Designing an antibody against an HNH domain-containing protein

A leucine just past a pair of closely spaced cysteines marks one loop of the target, an HNH domain-containing protein from an unclassified Caudoviricetes virus. Every structure and outcome here is a computed prediction, and none has been measured.

Target sequence: MKMEAIKIETLEEYFIVRNRGIEPLFHYNELELDHDLRIELQNKMFSNYLFGEEDIQAANNRFFRFVWDHKSHYCEECLKPLGDQFAAIYCSHILSRGAYPDMAHDPRNINLLCPACHAEWENGIRSRMLIYPKNKKIIYKLKKEYGKF

Starting antibody Fv: VH: QVQLVQSGAEVKKPGSSVKVSCKASGGTFSNFAISWVRQAPGQGLEWMGGIIHYLGTTNYAQKFQGRVTITADESTSTAYMELSSLRSEDTAVYYCAREYRFYDPFINLDNGFIVIWGQGTTVTVSS VL: QSALTQPASVSASPGQSITISCTGTSSDIGYNDSVSWYQQHPGKAPKLLIFDVSYRKSGVSHRFSGSKSGNTASLTISGLQAEDEADYYCASLAENDIYVFGTGTKVTVL

The two are predicted to dock like this:
């Protein structure tokens, strides 16, 4: 069977193709290269490889702005409007950057949360939050794809 | 705690319309989704439609398309359901209910469930 | 859009376990994990028990559990008690953003 090659150059294109079930062809290999392709796109879009230097805070801000620009500006837990002005406090890592630095720039690893719900995910009882079942599936998928089990 | 308080019981004649209100107390409607579900005597729950206020979208079950109108008034934290061309089989308890909807383009997520139910409004249609 | 199929009734003695099935299609139960379960005592509004297939709402007894396989979801009530006598409904947020309820199951405690 002959499949049309789809060139993927951005994370937006990557997730559109993956969510529709179309295999990406950047490295023309299926699952293993699919992870590598995603990592390459993340680094290309948020980090600067060319001279080995990047301000970690600047990289994080580019990433958070990318997530902010592509998700509805409502708290995913309580549905409170977050407004139109970006703030990093709204971007809550599902798996912490400290424990899982290699997932820090994966857009699947972010909930948009109001400050109160952000604090609840960080320091509260996660199993009482309505986002908990969704986040458990994301955690499983991320750990599997990043080789953490 | 958010509570949903509905308007009182109504008795209507066939061919007329009814408009049921649903007021949120202890919170606001501006960041919620509201569903309307009815239950005829001795029967099961039947979804009629819903409004996702923060997205500005309204969906109706095919059975009620053209007869039901669902609206919301953010300034009063009140949702409304109007059912027109009433018939005897529209006799039922009508519930409003708050639902949660989750959309995430990076995980292709479209999840939802109904969290909080109003007390119900009995509508009786008789000649 | 067809209602999700549930058994009309289920009965058991106190302390026993029961399982209520909820069968739909690939367009609802099989489409995603937006499956929920509701308990309704006579004359009262429904109450959320389980959401996203298997997760209990805060305050719901651990005797209630949910699962799903293919196009069929299941609610299990273990250690059946008199207050569990009620009507039970499954629901799915189906493809095209419509809700579909199950036909309902009357649980009787003998």
């Amino acid at each position: 069977m002959k499949m049309e090659a789809i060139k993927i150059e951005t994370l937006e294109e990557y997730f559109i193709v993956r969510n529709r079930g179309i295999e990406p062809l950047f490295h023309y290999n299926e699952l293993e290269l699919d992870h590598d392709l995603r990592i390459e796109l993340q680094n290309k879009m948020f980090s600067n490889y060319l001279f080995g230097e990047e301000d970690i805070q600047a990289a994080n801000n580019r990433f958070f702005r990318f997530v902010w620009d592509h998700k509805s500006h409502y708290c995913e837990e309580c549905l409170k409007p977050l407004g139109d002005q970006f703030a990093a406090i709204y971007c809550s890592h599902i798996l912490s950057r400290g424990a899982y630095p290699d997932m820090a720039h994966d857009p699947r690893n972010i909930n948009l949360l109001c400050p109160a719900c952000h604090a609840e995910w960080e320091n509260g009882i996660r199993s009482r939050m309505l986002i908990y079942p969704k986040n458990k599936k994301i955690i499983y998928k991320l750990k599997k794809e990043y080789g953490k089990f | 705690q958010v509570q949903l308080v509905q308007s009182g019981a109504e008795v209507k004649k066939p061919g007329s319309s009814v408009k049921v209100s649903c007021k949120a107390s202890g919170g606001t409607f501006s960041n919620f989704a509201i569903s309307w579900v009815r239950q005829a005597p001795g029967q099961g729950l039947e979804w009629m439609g819903g409004i996702i206020h923060y997205l500005g979208t309204t969906n109706y079950a095919q059975k009620f398309q053209g007869r039901v109108t669902i609206t919301a008034d953010e300034s009063t934290s009140t949702a409304y359901m109007e059912l027109s061309s009433l018939r005897s089989e529209d006799t039922a308890v009508y519930y409003c209910a708050r639902e949660y909807r989750f959309y995430d383009p990076f995980i292709n997520l479209d999840n939802g469930f109904i969290v909080i139910w109003g007390q119900g409004t009995t509508v009786t249609v008789s000649s | 859009q067809s209602a999700l199929t549930q058994p009309a009734s289920v009965s058991a003695s106190p302390g026993q376990s029961i399982t209520i099935s909820c069968t739909g299609t690939s367009s609802d139960i099989g489409y995603n994990d937006s499956v929920s379960w509701y308990q309704q005592h006579p004359g009262k509004a429904p109450k959320l028990l389980i959401f996203d297939v298997s997760y209990r709402k805060s305050g719901v007894s651990h005797r209630f559990s949910g699962s799903k396989s293919g196009n069929t979801a299941s609610l299990t009530i273990s250690g059946l008690q008199a207050e569990d006598e009620a009507d039970y409904y499954c629901a799915s947020l189906a493809e095209n953003d419509i809700y579909v309820f199950g036909t309902g199951t009357k649980v009787t405690v003998l």

H: and L: mark the antibody's heavy and light chains, each numbered sequentially; unprefixed residues belong to the target. Initially CDR-H3 makes the contacts: H:Phe106 sits among Phe15, Phe66, His70, Lys71, Pro107 and Arg108, H:Ile107 meets Arg108 and Ile138, and H:Asp104 forms a salt bridge with Lys71.

Design 1. Problem: Where does H:L109I/L:D52T land relative to the starting design? Solution: Far below it in predicted binding. Neither H:Leu109 in CDR-H3 nor L:Asp52 in CDR-L2 has a steady target contact beforehand, and the variant cannot be placed reliably. The contacts leave this loss unexplained.

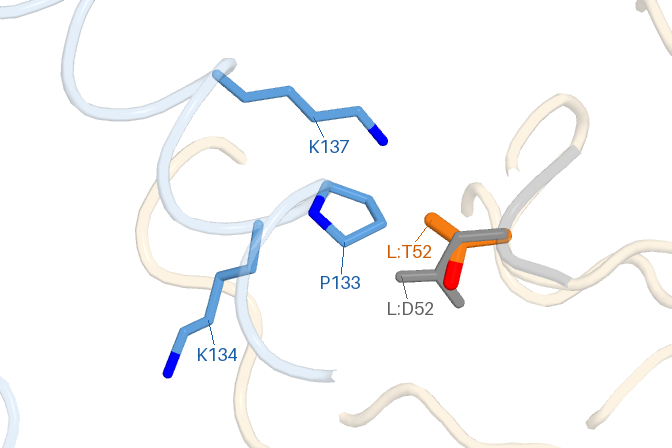
L:D52T overlaid on the earlier pose near Pro133, Lys134 and Lys137, with the old side chain gray, the new orange and target residues blue. Throughout, dashed lines are the polar contacts of just the one model drawn; the text counts only contacts that most of the models share.

Design 2. Problem: Is predicted binding gained or reduced with H:Y100E/H:F113M/L:F51V? Solution: Reduced, with no dependable pose. H:Tyr100 in CDR-H3 only grazes Leu79, while H:Phe113 and framework L:Phe51 make no steady contact. A glutamate near Glu77 may be repelled, but three aromatic rings disappear together, so the cause is uncertain.

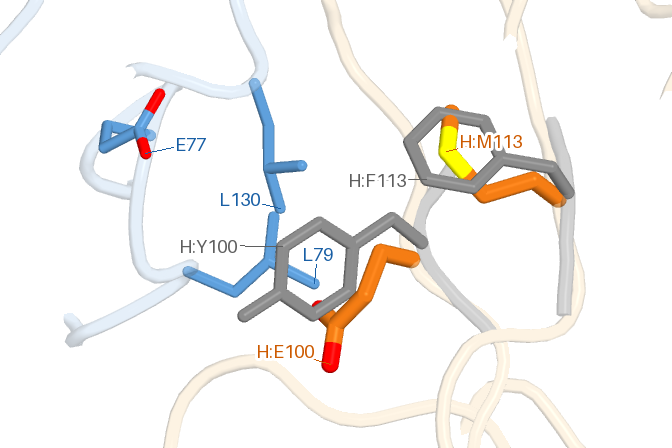
H:Y100E/H:F113M overlaid on the earlier pose near Glu77, Leu79 and Leu130.

Design 3. Problem: Is predicted binding enhanced by H:Y100D/H:L109D? Solution: No, it is diminished. The light touch on Leu79 gives way to an uncertain pose. An acid at H:100 may again suit this hydrophobic and acidic patch poorly, though the new charge at H:109 could also be responsible.

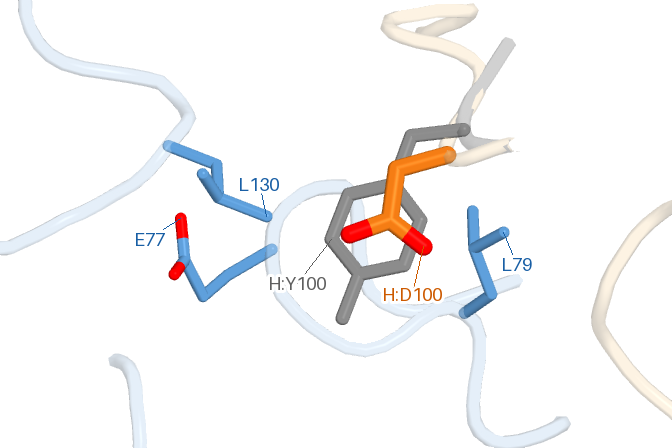
H:Y100D overlaid on the earlier pose near Glu77, Leu79 and Leu130.

Design 4. Problem: Is H:N31D/H:L109G neutral for predicted binding? Solution: No, it is highly detrimental. Neither H:Asn31 in CDR-H1 nor H:Leu109 has a steady contact to lose, yet no reliable pose emerges. Glycine might loosen CDR-H3, but the contacts offer no explanation.

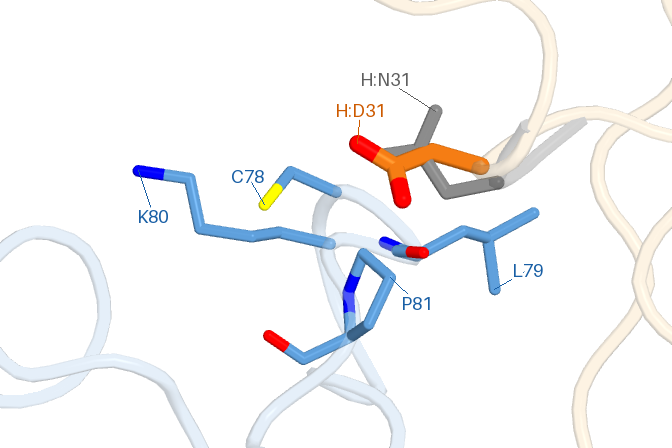
H:N31D overlaid on the earlier pose near Cys78, Leu79, Lys80 and Pro81.

Design 5. Problem: Where does H:L109E/L:D52V land relative to the best design so far? Solution: Far below it in the prediction, with no settled pose, so the starting design stands. Every replacement of H:Leu109 so far accompanies a loss. It may help shape its loop, although it is never mutated alone.

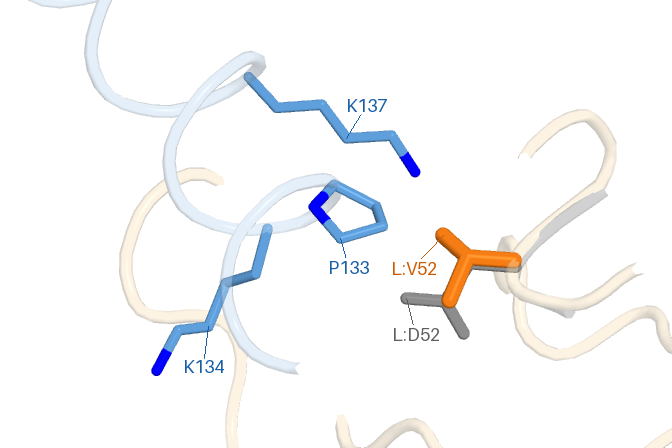
L:D52V overlaid on the earlier pose near Pro133, Lys134 and Lys137.

Design 6. Problem: Is predicted binding gained or reduced with H:Y100H/H:F102Q? Solution: Gained, and both mutations are kept. Where tyrosine grazes Leu79, H:His100 rests against both Tyr74 and Leu79. H:Gln102 trades phenylalanine's packing on Glu76 for light contacts with Ser72, Glu76 and Leu79. A smaller ring and a polar neighbor may fit this loop better, though their contributions cannot be separated.

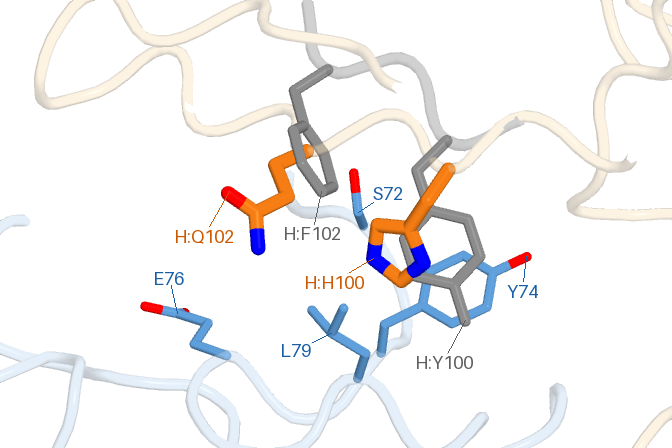
H:Y100H/H:F102Q beside Ser72, Tyr74, Glu76 and Leu79, with the old binder overlaid on the new pose.

Design 7. Problem: Is predicted binding enhanced by H:H100K/H:P105I? Solution: No, it is greatly diminished, and the pose becomes unreliable. H:His100 no longer offers its ring to Tyr74 and Leu79. Also replaced is H:Pro105, which lies against His70 and hydrogen-bonds through its backbone to Asn19. Losing either the flat ring or proline's rigidity could account for this.

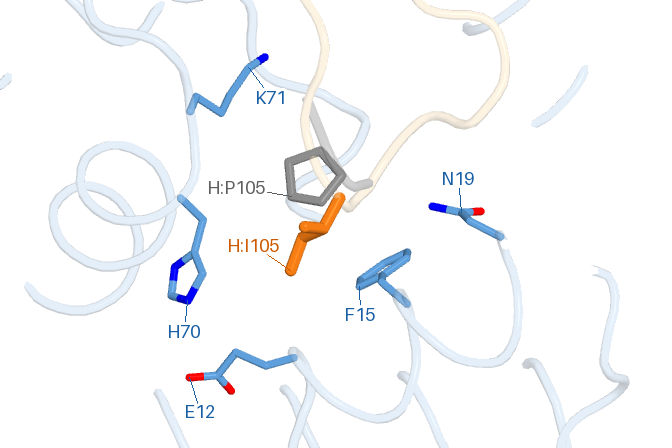
H:P105I with Glu12, Phe15, Asn19, His70 and Lys71.

Design 8. Problem: Is H:R101Q/H:I107V neutral for predicted binding? Solution: No, it is highly beneficial, and both mutations carry forward. H:Arg101 brushes Ser72 and Tyr74, whereas glutamine brushes Lys134. H:Val107 retains isoleucine's packing on Arg108 and Ile138 but not on Lys134. The pose shifts, letting H:Asn31 pack against and hydrogen-bond to Ser72, and bringing H:Arg98 onto Leu79. Less bulk, or less positive charge near the target's lysines, may permit this reseating.

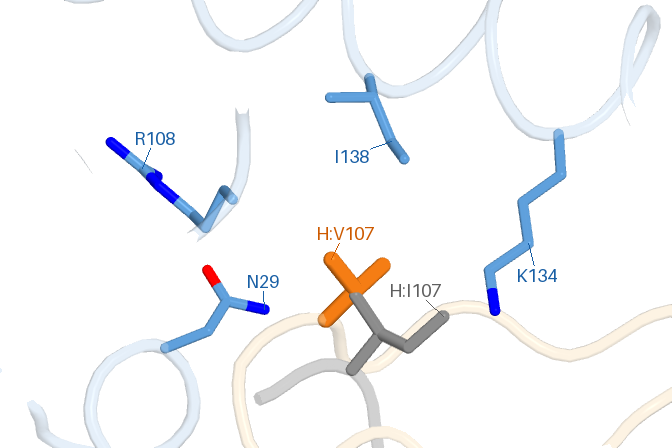
H:I107V with Asn29, Arg108, Lys134 and Ile138.

Design 9. Problem: Where does H:F106N/L:Y55T land relative to the best design so far? Solution: Far below it in predicted binding, without a trustworthy pose. Beforehand, H:Phe106 nestles among Tyr28, Phe66, His70, Lys71, Pro107 and Arg108. L:Tyr55 in CDR-L2 covers Tyr132 and Pro133 and hydrogen-bonds to Lys136. Small polar side chains probably cannot replace these broad aromatic surfaces.

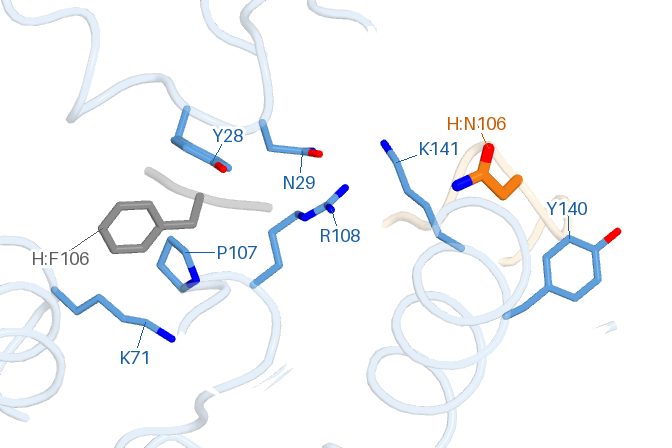
H:F106N overlaid on the earlier pose near Tyr28, Lys71, Pro107 and Arg108.

Design 10. Problem: Is predicted binding gained or reduced with H:F106L/H:F113W? Solution: Sharply reduced. H:Leu106 keeps His70 and Lys71 and reaches Phe15 and Val67, but gives up Tyr28, Phe66, Pro107 and Arg108. H:Trp113 skims Pro133 where phenylalanine rests on Leu130. A new salt bridge from H:Asp104 to Lys134 does not compensate. Hydrophobicity alone may be insufficient at H:106.

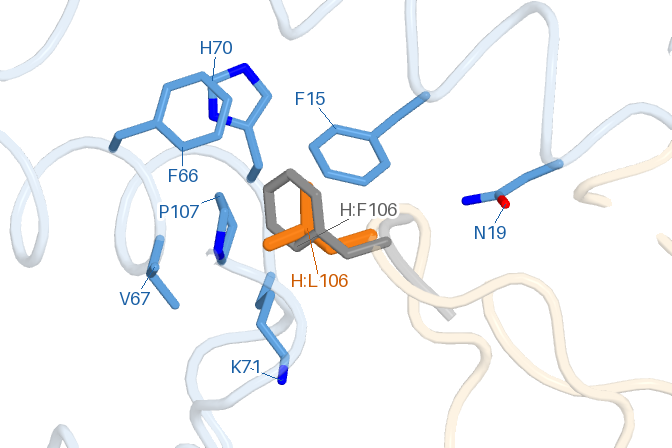
H:F106L with Phe15, Phe66, Val67, His70 and Lys71.

Design 11. Problem: Is predicted binding enhanced by H:Y103H/L:D52K? Solution: No, it is much diminished, and no clear pose results. Beforehand, H:Tyr103 lightly touches Phe26 and Ser72, and L:Asp52 lies against Pro133. Lysine could be repelled by nearby Lys134 and Lys137, but designs with neutral replacements also fare badly, so aspartate's own shape or charge may matter.

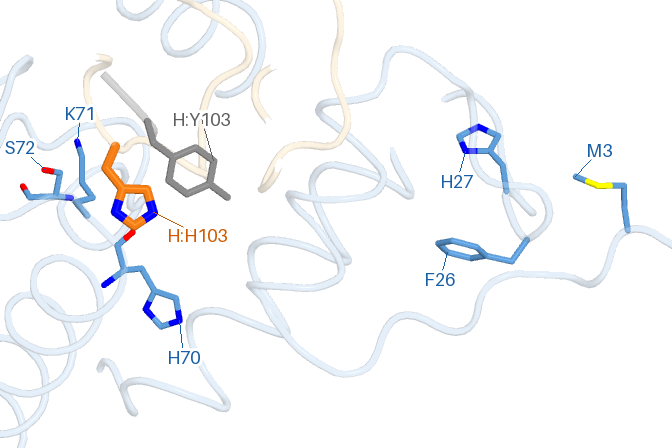
H:Y103H with Phe26, His70, Lys71 and Ser72.

Design 12. Problem: Is H:Y103F/H:F106Y/H:L109M neutral for predicted binding? Solution: No, it is strongly detrimental. H:Tyr106 contacts only Phe26, suggesting that phenylalanine's pocket has no room for a hydroxyl. H:Phe103 loses tyrosine's faint contacts, and H:Met109 merely grazes Lys134 where leucine packs against Lys134 and Lys137. H:His100 gains Glu77, but H:Asn31 stops packing on Ser72, H:Pro105 leaves His70, and H:Gln102 loses a hydrogen bond to Tyr74's backbone.

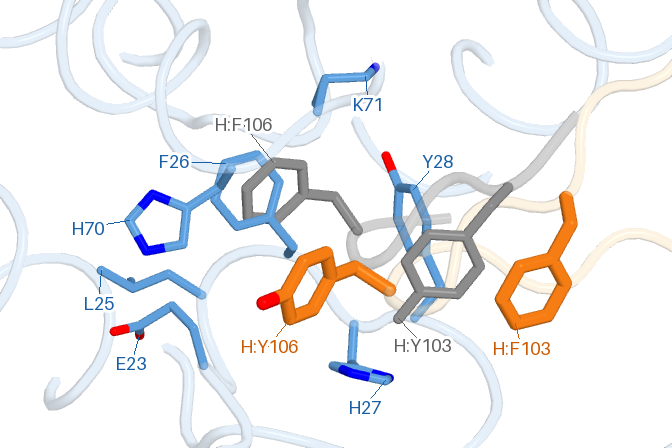
H:Y103F/H:F106Y with Phe26, Tyr28, His70 and Lys71.

Design 13. Problem: Where does H:N108P/H:F113I/L:E95R land relative to the best design so far? Solution: Above it in predicted binding, and all three mutations are kept. H:Pro108 settles on Tyr28, replacing asparagine's glancing contacts with Lys2 and Asn29. H:Ile113 touches Leu130 less than phenylalanine does, and L:95 in CDR-L3 makes no steady contact either way. H:His100 gains Glu77, H:Gln102 gains Ser72, and H:Asp104 pairs with Lys134. Proline may stiffen the loop, but its effect is not isolated.

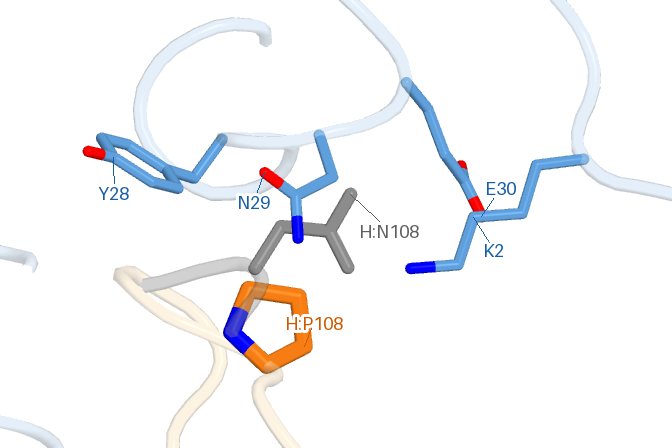
H:N108P with Lys2, Tyr28, Asn29 and Glu30.

Design 14. Problem: Is predicted binding gained or reduced with L:Y31R/L:D52Y/L:A94G? Solution: Greatly reduced, and the antibody adopts another pose. L:31 in CDR-L1 and L:94 in CDR-L3 previously lack steady contacts. Now L:Arg31 lies on Tyr74, Leu79 and Pro81 and hydrogen-bonds to Leu79's backbone, while L:Gly94 grazes Lys134. L:Tyr52 abandons aspartate's contact with Pro133 and brushes Lys71. The new contacts apparently cannot repay the loss of the old arrangement.

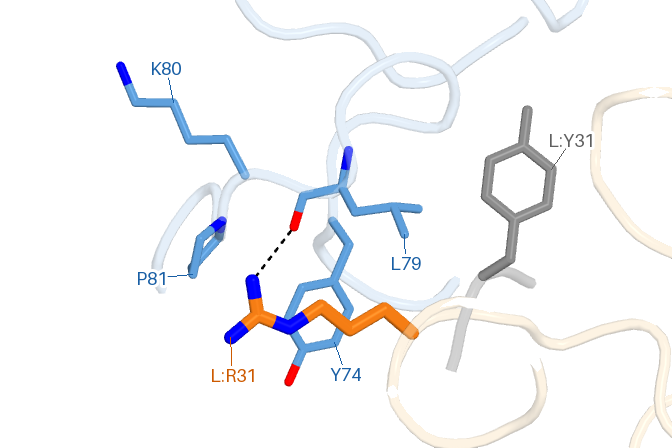
L:Y31R beside Tyr74, Leu79, Lys80 and Pro81, with the old binder overlaid on the new pose.

Design 15. Problem: Is predicted binding enhanced by L:Y31R/L:D52Y? Solution: No, it falls steeply. The pose changes again, with L:Arg31 making the same contacts and L:Tyr52 leaving Pro133 to skim His70 and Lys71. The loss therefore does not require L:A94G, though either remaining mutation could cause it.

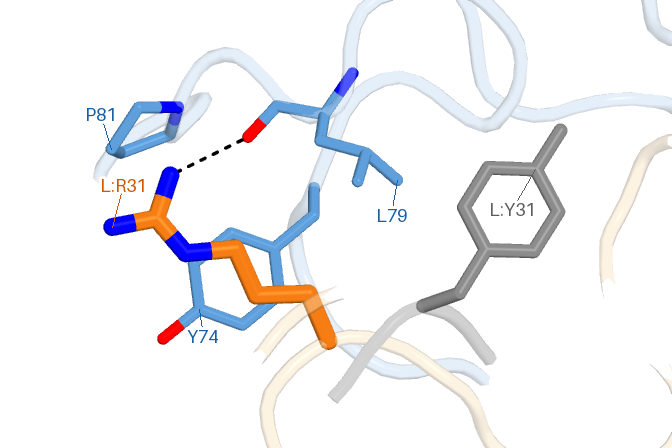
L:Y31R beside Tyr74, Leu79 and Pro81, with the old binder overlaid on the new pose.

Design 13 is the best overall, with a confidently modelled interface and predicted binding far above the start. It carries H:Y100H/H:R101Q/H:F102Q/H:I107V/H:N108P/H:F113I/L:E95R.

Final sequence: VH: QVQLVQSGAEVKKPGSSVKVSCKASGGTFSNFAISWVRQAPGQGLEWMGGIIHYLGTTNYAQKFQGRVTITADESTSTAYMELSSLRSEDTAVYYCAREHQQYDPFVPLDNGIIVIWGQGTTVTVSS VL: QSALTQPASVSASPGQSITISCTGTSSDIGYNDSVSWYQQHPGKAPKLLIFDVSYRKSGVSHRFSGSKSGNTASLTISGLQAEDEADYYCASLARNDIYVFGTGTKVTVL

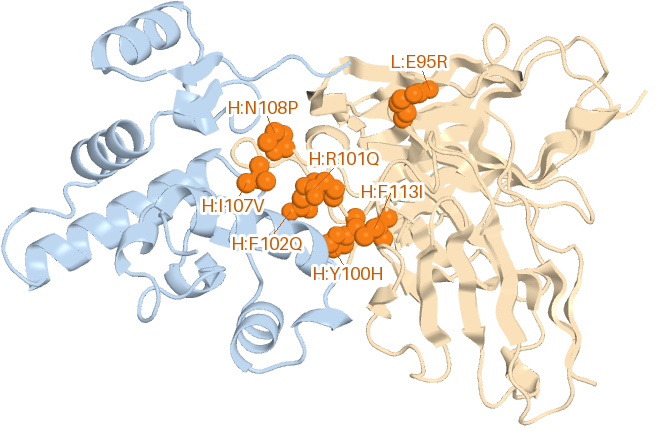
The final complex, with the target pale blue, the binder pale orange and the mutated side chains as orange spheres.

The predictions favor phenylalanine at H:106, enclosed by Phe26, Phe66, His70, Lys71, Pro107 and Arg108. Around it they favor prolines at H:105 and H:108 against His70 and Tyr28, a compact valine at H:107 against Ile138, and leucine at H:109 along Lys134 and Lys137. H:Asp104 supplies a negative charge for Lys71 and Lys134.

At the Leu79 loop, they favor neutral hydrogen-bonding side chains: H:His100 bonds to the backbone of Glu76 and Glu77, and H:Gln102 to that of Tyr74. On the light chain, L:Phe51, L:Asp52 and L:Tyr55 cover Pro133 and its neighbors.

The predictions argue against charged side chains at H:100 and against replacing H:Phe106, H:Leu109 or L:Asp52, even conservatively. Every design combines mutations, so these single-position preferences remain inferences.